The binder covered a helical surface of a ferritin Dps family protein from Frankiaceae, where nonpolar side chains lay among charged and polar ones. Every structure and outcome here reflects a prediction model's view of that interface, and none was measured in a laboratory.

Target: MSTVRSPLSDEARTTTGEALQAAVVELIDLSLLAKQLHWNVIGHSFRSVHKQLDEVVDVTRAYTDTLAERSVAIGCNPDGQSHTVTTRSPLRGVESGYLPDEKVVRIMTDLLGETSQHMRAHMATTEKADPVTQDVFINLLQEIEEQHWMFQAMS

Starting minibinder: SVFTDADVREFAQAFLDFMAATRGQASEKEREKEFGKKLYLAAWRRWGNEFVPPELKHAVFREAANQ

In silico complex, binder last:
Amino acid sequence: MSTVRSPLSDEARTTTGEALQAAVVELIDLSLLAKQLHWNVIGHSFRSVHKQLDEVVDVTRAYTDTLAERSVAIGCNPDGQSHTVTTRSPLRGVESGYLPDEKVVRIMTDLLGETSQHMRAHMATTEKADPVTQDVFINLLQEIEEQHWMFQAMS
Amino acid sequence: SVFTDADVREFAQAFLDFMAATRGQASEKEREKEFGKKLYLAAWRRWGNEFVPPELKHAVFREAANQ
């Protein structure tokens, strides 16, 4: 039996908890991918791309924690273990080694676009189940889509 | 963009009304953030996945500032 009792019906809790879990996993992976690219980017736009990637890391790590804490608050248990992320993340990995800044921008733009669409789906599925969790996804979407727009502008 | 100048004026008026109605309840920055969430959800309901949120938000706040 969980030590935290959910204020939601069992069905609403399950729906919301599954969205939160999927999002936690994806944001952990996106933070790792952004940091990987941050370490390995080269080129004439290095400084701007290098710094913007760390902003993505900051946003994704902050919201990983926010989403995980919401999961606990509604009576679920988030799983962010490395094995779970490796198995369940919907995101593709990136090439090893140094990467030109132009390619890094395209890769990160695509990843942010994919994550934006996945988080929009979570926003939709939580609307009836838990509007409080939907509000968290709306905040996340604004940050992710601002980053997506900024990377598009660097293309 | 999927939104028109008329849409922007509509949301700009909604922003101004919201800020007037919430005066003194929280900081200006917090109230703007709260409206930004309302705008996002309203736009998503109207246009689905086709709207570009930073463009809409920028247009709405710029229009409101010109009032």
């Amino acid at each position: 039996m969980s030590t935290v009792r959910s204020p939601l019906s069992d069905e609403a809790r399950t729906t919301t908890g599954e969205a939160l879990q999927a999002a936690v996993v994806e944001l952990i992976d996106l933070s790792l991918l952004a940091k990987q690219l941050h370490w390995n980017v080269i080129g004439h736009s290095f400084r701007s791309v290098h710094k913007q990637l760390d902003e993505v890391v900051d946003v994704t790590r902050a919201y990983t924690d926010t989403l995980a804490e919401r999961s606990v608050a509604i009576g679920c248990n988030p799983d962010g273990q490395s094995h779970t992320v490796t198995t369940r993340s919907p995101l593709r990995g990136v090439e090893s080694g140094y990467l030109p800044d132009e390619k890094v921008v395209r890769i990160m733009t695509d990843l942010l676009g994919e994550t934006s669409q996945h988080m929009r789906a979570h926003m939709a599925t939580t609307e009836k189940a838990d509007p409080v969790t939907q509000d968290v996804f709306i905040n996340l979407l604004q940050e992710i889509e601002e980053q997506h727009w900024m990377f598009q502008a660097m293309s | 963009s999927v939104f028109t100048d008329a849409d922007v004026r509509e949301f700009a008026q909604a922003f101004l009304d919201f800020m007037a109605a919430t005066r003194g309840q929280a900081s200006e920055k917090e109230r703007e953030k709260e409206f930004g969430k309302k705008l996002y959800l309203a736009a998503w309901r109207r246009w689905g996945n086709e709207f570009v949120p930073p463009e809409l938000k920028h247009a709405v706040f710029r229009e409101a500032a010109n009032q």

The binder had 67 residues, so those numbered above 100 belong to the target. Its second and third helices and the loop between them formed the interface. Each variant was made from, and compared with, the best design so far, called the template.

The first variant combined L41F, at a second-helix leucine resting against the target's Ile138, with E55D, at a third-helix glutamate grazing Trp149. It was likely a much poorer binder than the template. No reliable complex emerged. A phenyl ring may have crowded Ile138, but the edits could not be separated.

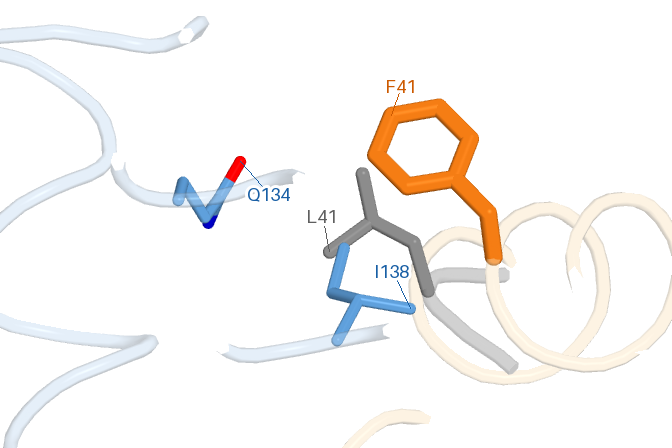
L41F beside target Gln134 and Ile138, with the old side chain gray, the new one orange and target residues blue. Throughout, dashed lines are the polar contacts of just the one model drawn; some don't hold up in repeat predictions, and the text doesn't count them.

In the third helix, P53R replaced a proline lying against the target's Glu145, and K57L a lysine brushing Gln142. For this pair, predicted binding was far lower. The binder found no dependable position, although the nearby acidic residues might have seemed to suit arginine.

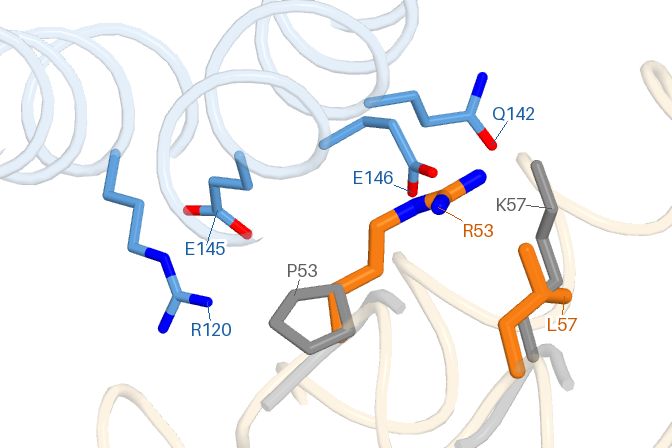
P53R and K57L with target Arg120, Gln142, Glu145 and Glu146.

The next edit modeled was V52N, at a loop valine with no steady target contact, and it appeared to impair binding. Asn52 just reached the target's Trp149, while binder Asn49 lost its hydrogen bond to Gln117, suggesting a shift in this template's loop.

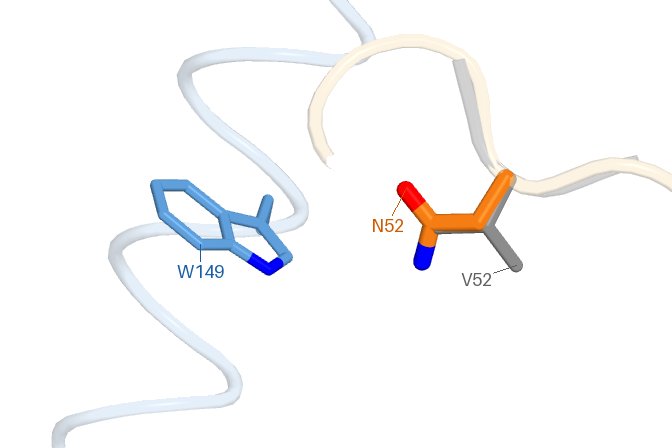
V52N beside target Trp149.

Loop residue Asn49 hydrogen-bonded to the target's Gln117 and, through the backbone, to Arg120. With N49D and K57G, the latter removing the light touch on Gln142, the binder was predicted to bind much more loosely. Its placement became uncertain. Aspartate lacks asparagine's donor group and glycine destabilizes helices, so either could have contributed.

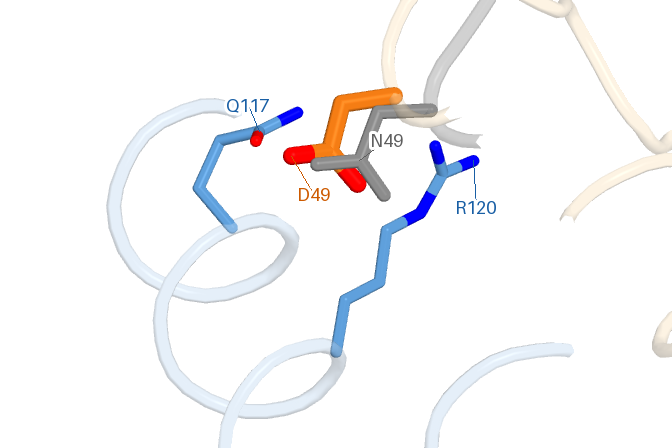
N49D with target Gln117 and Arg120.

W44Y altered a second-helix tryptophan covering the target's Met123 and Ala124, and E55W the glutamate near Trp149. This variant was likely a far weaker binder than the template. It gave no trustworthy arrangement, leaving open whether the smaller ring at 44 or the added bulk at 55 mattered.

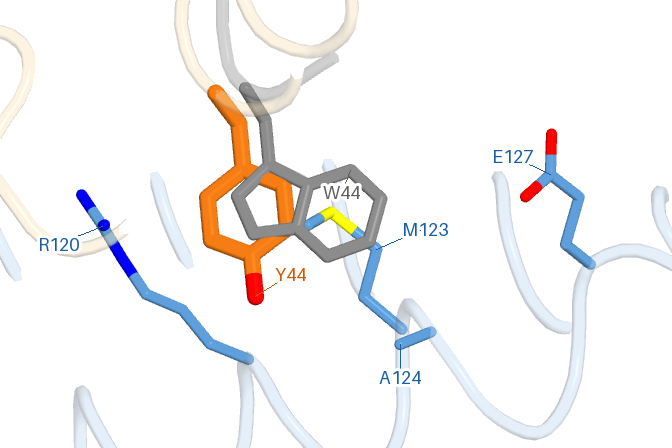
W44Y with target Arg120, Met123, Ala124 and Glu127.

Lys37, in the second helix, lay along the target's Asp135, Ile138 and Asn139 and formed a salt bridge with Asp135. For K37F, computed binding fell sharply. The model could not settle on a complex. Phenylalanine offered nonpolar surface but no charge, probably leaving Asp135, which was also near binder Glu34, without a partner.

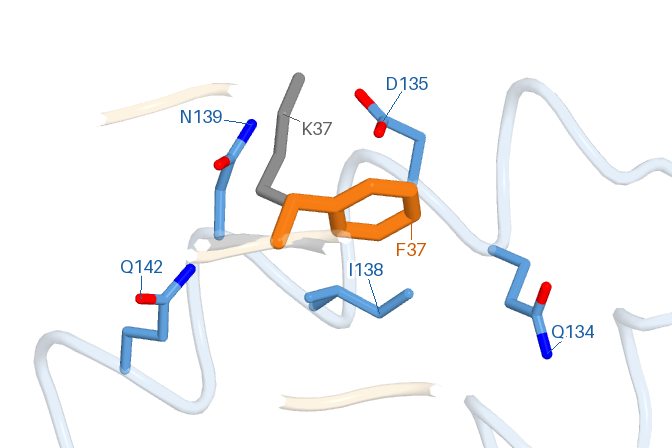
K37F laid onto the earlier design's pose, with target Gln134, Asp135, Ile138, Asn139 and Gln142.

P53H, replacing the proline against the target's Glu145, was modeled next and appeared to enhance binding. His53 leaned on Gln142, which binder Tyr40 released, while Pro54 met Glu145 and Lys57 formed a salt bridge with Glu146. A flat ring against the glutamine may have seated the third helix better. This variant became the template.

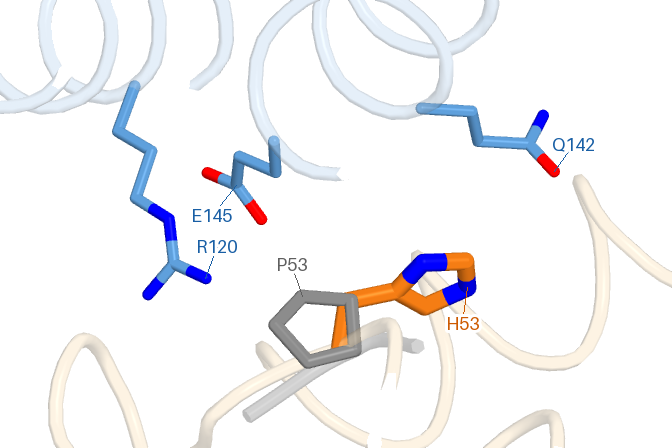
P53H with target Arg120, Gln142 and Glu145.

Arg45, in the second helix, formed a salt bridge with the target's Glu127. With R45K, the binder was expected to bind about as well as the template. Lysine preserved the charge and the bridge, and the edit was not retained.

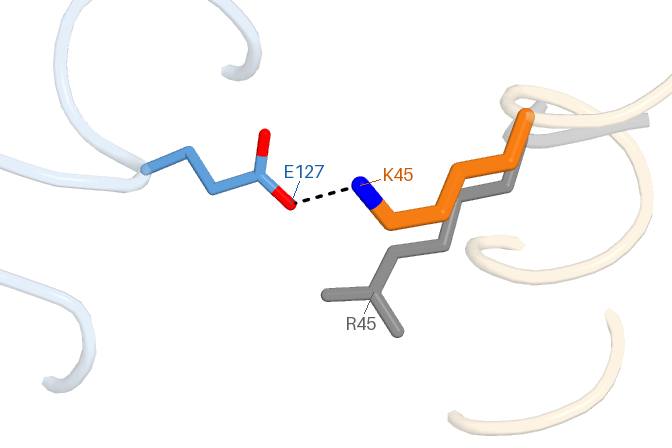
R45K beside target Glu127.

W44Y, at the tryptophan over the target's Met123 and Ala124, was then paired with H53K, at the histidine against Gln142. The result was likely a much poorer binder. No credible binding geometry was found. Both edits changed a contacting ring, and neither could be blamed alone.

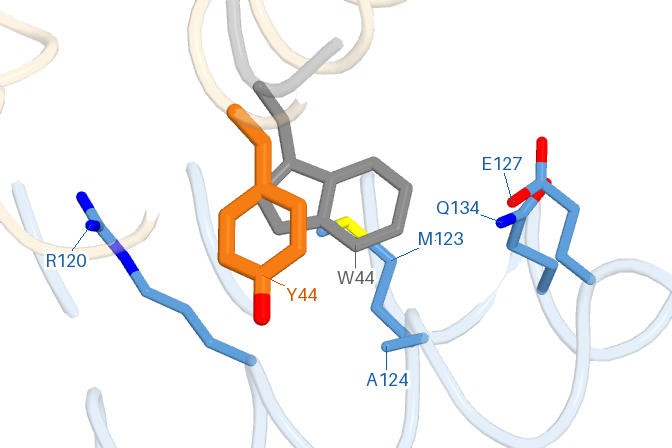
W44Y with target Arg120, Met123, Ala124, Glu127 and Gln134.

V52N, at the noncontacting loop valine, was combined with H58R, at a third-helix histidine resting on the target's Trp149. Predicted binding was higher. Arg58 stayed on Trp149 and added a salt bridge to Glu146, Asn52 skimmed Trp149, and Lys37 left Asn139. Arginine can stack on an indole while pairing with a carboxylate, a plausible explanation, although H58R was never tested alone. Both edits were carried forward.

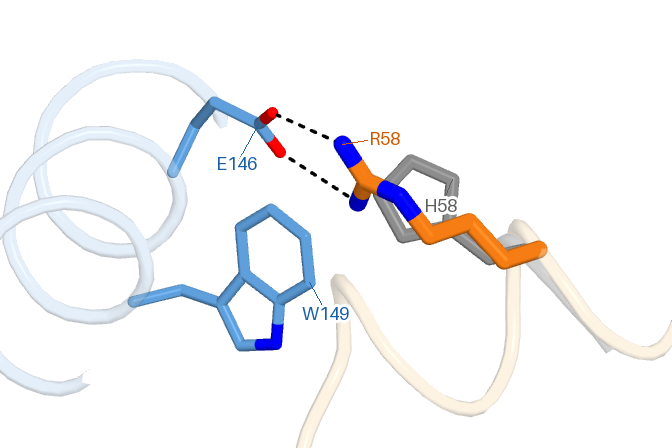
H58R with target Glu146 and Trp149.

F15Y, at a first-helix phenylalanine with no lasting target contact, appeared in the model to leave binding unaffected. Tyr15 likewise stayed out of the interface, and the template stood.

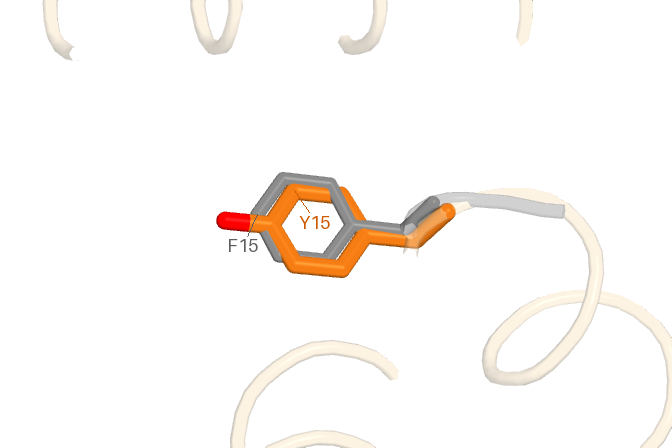
F15Y, with no target residue close enough to be drawn.

R45D reversed the charge that paired with the target's Glu127, and H53F replaced the histidine on Gln142. This variant was predicted to bind more tightly. Asp45 had no stable target partner, while Phe53 remained on Gln142. Binder Trp44 shifted from Ala124 to Arg120, Asn49 hydrogen-bonded to Gln117, Lys37 regained Asn139, and Lys57 lost its bridge to Glu146. Better seating of the helices and loop may have outweighed the lost salt bridges. Both edits entered the template, their separate effects unknown.

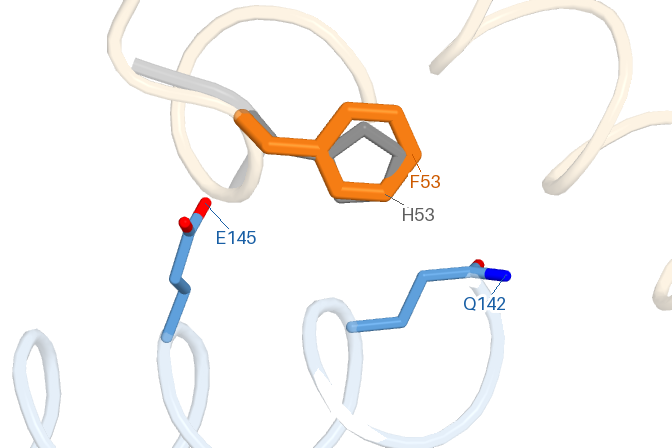
H53F with target Gln142 and Glu145.

F15Y, away from the interface, was next joined by N49D, at the asparagine now hydrogen-bonded to the target's Gln117 and Arg120. The variant was likely a poorer binder than the template. Asp49 kept the backbone bond and formed a salt bridge with Arg120, but lost Gln117. Since F15Y had been neutral earlier, the neutral amide probably suited this site better than a carboxylate.

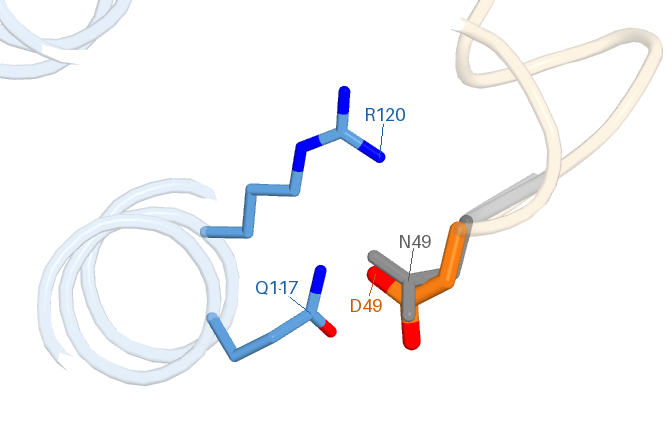
N49D with target Gln117 and Arg120.

W44M changed the tryptophan on the target's Arg120 and Met123, and P54A the third-helix proline on Glu145 and Trp149. Computed binding was much lower. Met44 reached the same partners, but Ala54 retained only Trp149, and Asn49 lost its side-chain hydrogen bonds to Gln117 and Arg120. The smaller residues may have supported the intervening loop less well.

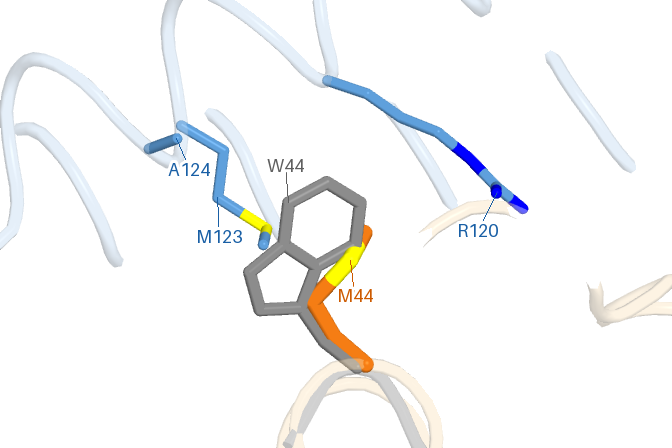
W44M with target Arg120, Met123 and Ala124.

W44G alone removed the indole lying on the target's Arg120 and Met123, and in the model it greatly impaired binding. Gly44 made no persistent contact, and Asn49 lost a hydrogen bond to Arg120. The broad ring probably both covered this patch and steadied the loop, and glycine may also have weakened the helix.

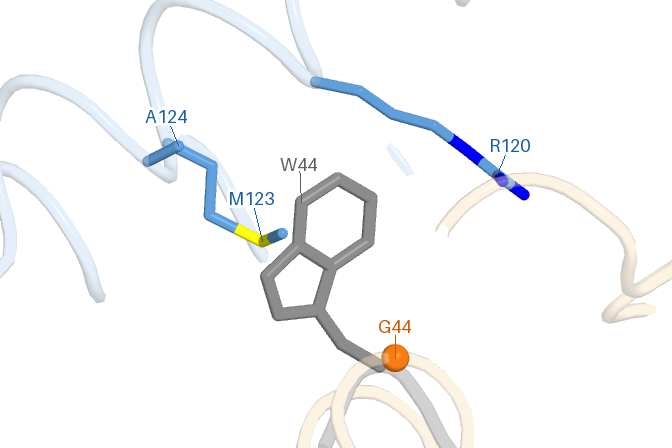
W44G with target Arg120, Met123 and Ala124.

Lys57 no longer had a steady target partner in this template. With K57H, the binder was expected to bind much as before. His57 found no partner either, and the edit was not kept.

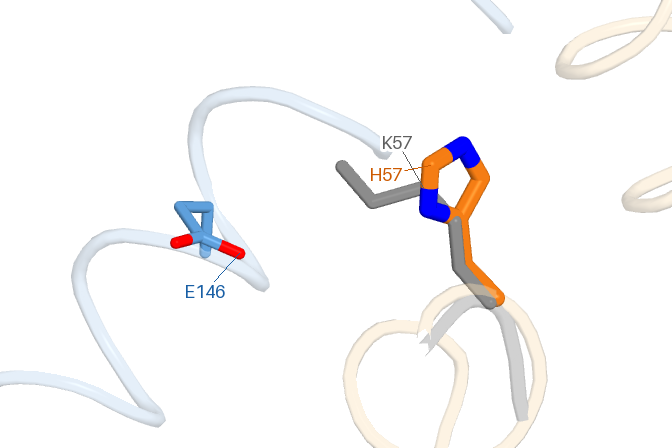
K57H near target Glu146.

F51R replaced a loop phenylalanine that lay against the target's Arg120 and made a backbone hydrogen bond to it, while F53M replaced the ring on Gln142. This was likely a far poorer binder than the template. The complex could not be placed reliably. Repulsion between Arg51 and Arg120 was one possible cause, and the loss of the rings another.

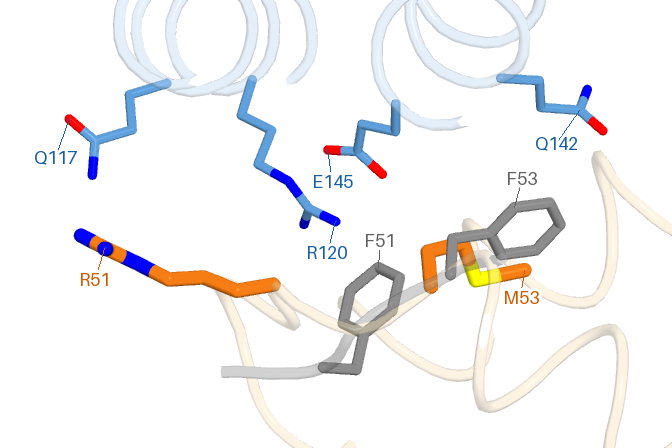
F51R and F53M with target Gln117, Arg120, Gln142 and Glu145.

For F53R alone, at the ring against the target's Gln142, predicted binding was far lower. No well-defined complex resulted. Together with the earlier arginine and lysine variants, this suggested that position 53 disfavored a long cation, perhaps because the target's Arg120 was nearby.

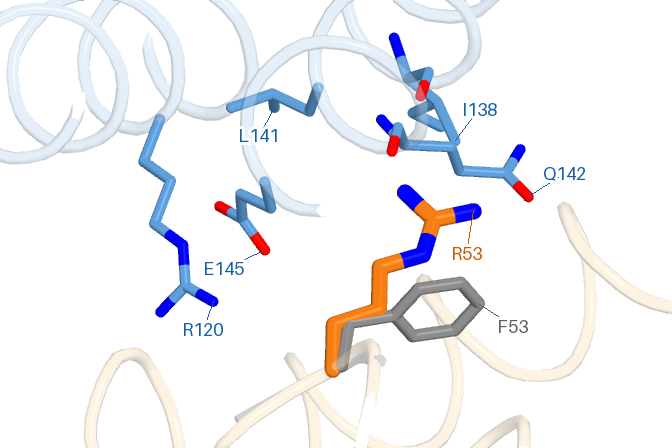
F53R laid onto the earlier design's pose, with target Arg120, Ile138, Leu141, Gln142 and Glu145.

The best design carried R45D, V52N, P53F and H58R relative to the start. It was predicted to bind far better than the starting binder, with a confidently modeled interface.

Final sequence: SVFTDADVREFAQAFLDFMAATRGQASEKEREKEFGKKLYLAAWDRWGNEFNFPELKRAVFREAANQ

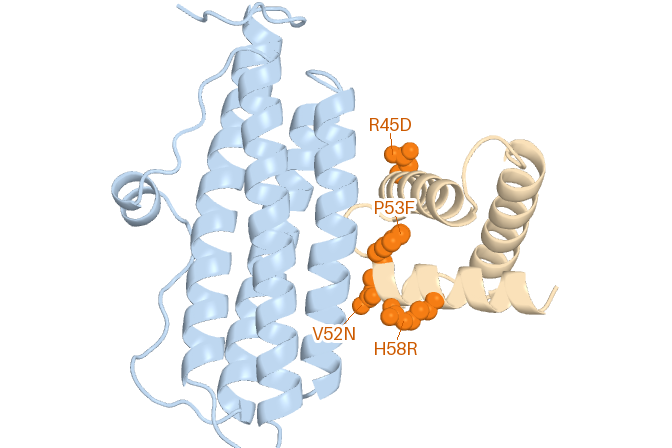
The final complex, with the target pale blue, the binder pale orange and side chains differing from the start as orange spheres.

Overall, the predictions favored a nonpolar center with polar partners around it. Binder Tyr40, never edited, lay across the target's Met123, Ile138 and Leu141 and hydrogen-bonded to Arg120 and Glu145, with Leu41 beside it on Ile138. The target's Arg120 and Met123 were best covered by tryptophan at 44, supported by a neutral amide at 49 linking Gln117 and Arg120 and by Phe51 against Arg120. Lysine at 37 suited Asp135. In the third helix, the favored designs had an aromatic ring at 53 against Gln142, proline at 54 against Glu145 and Trp149, and arginine at 58 spanning Glu146 and Trp149. Positions 15 and 57 tolerated some change, and the salt bridge from 45 was dispensable. The predictions argued against removing the charge at 37, shrinking 44 or placing a cation at 53 and, on evidence from paired edits, against an acid at 49 or arginine at 51.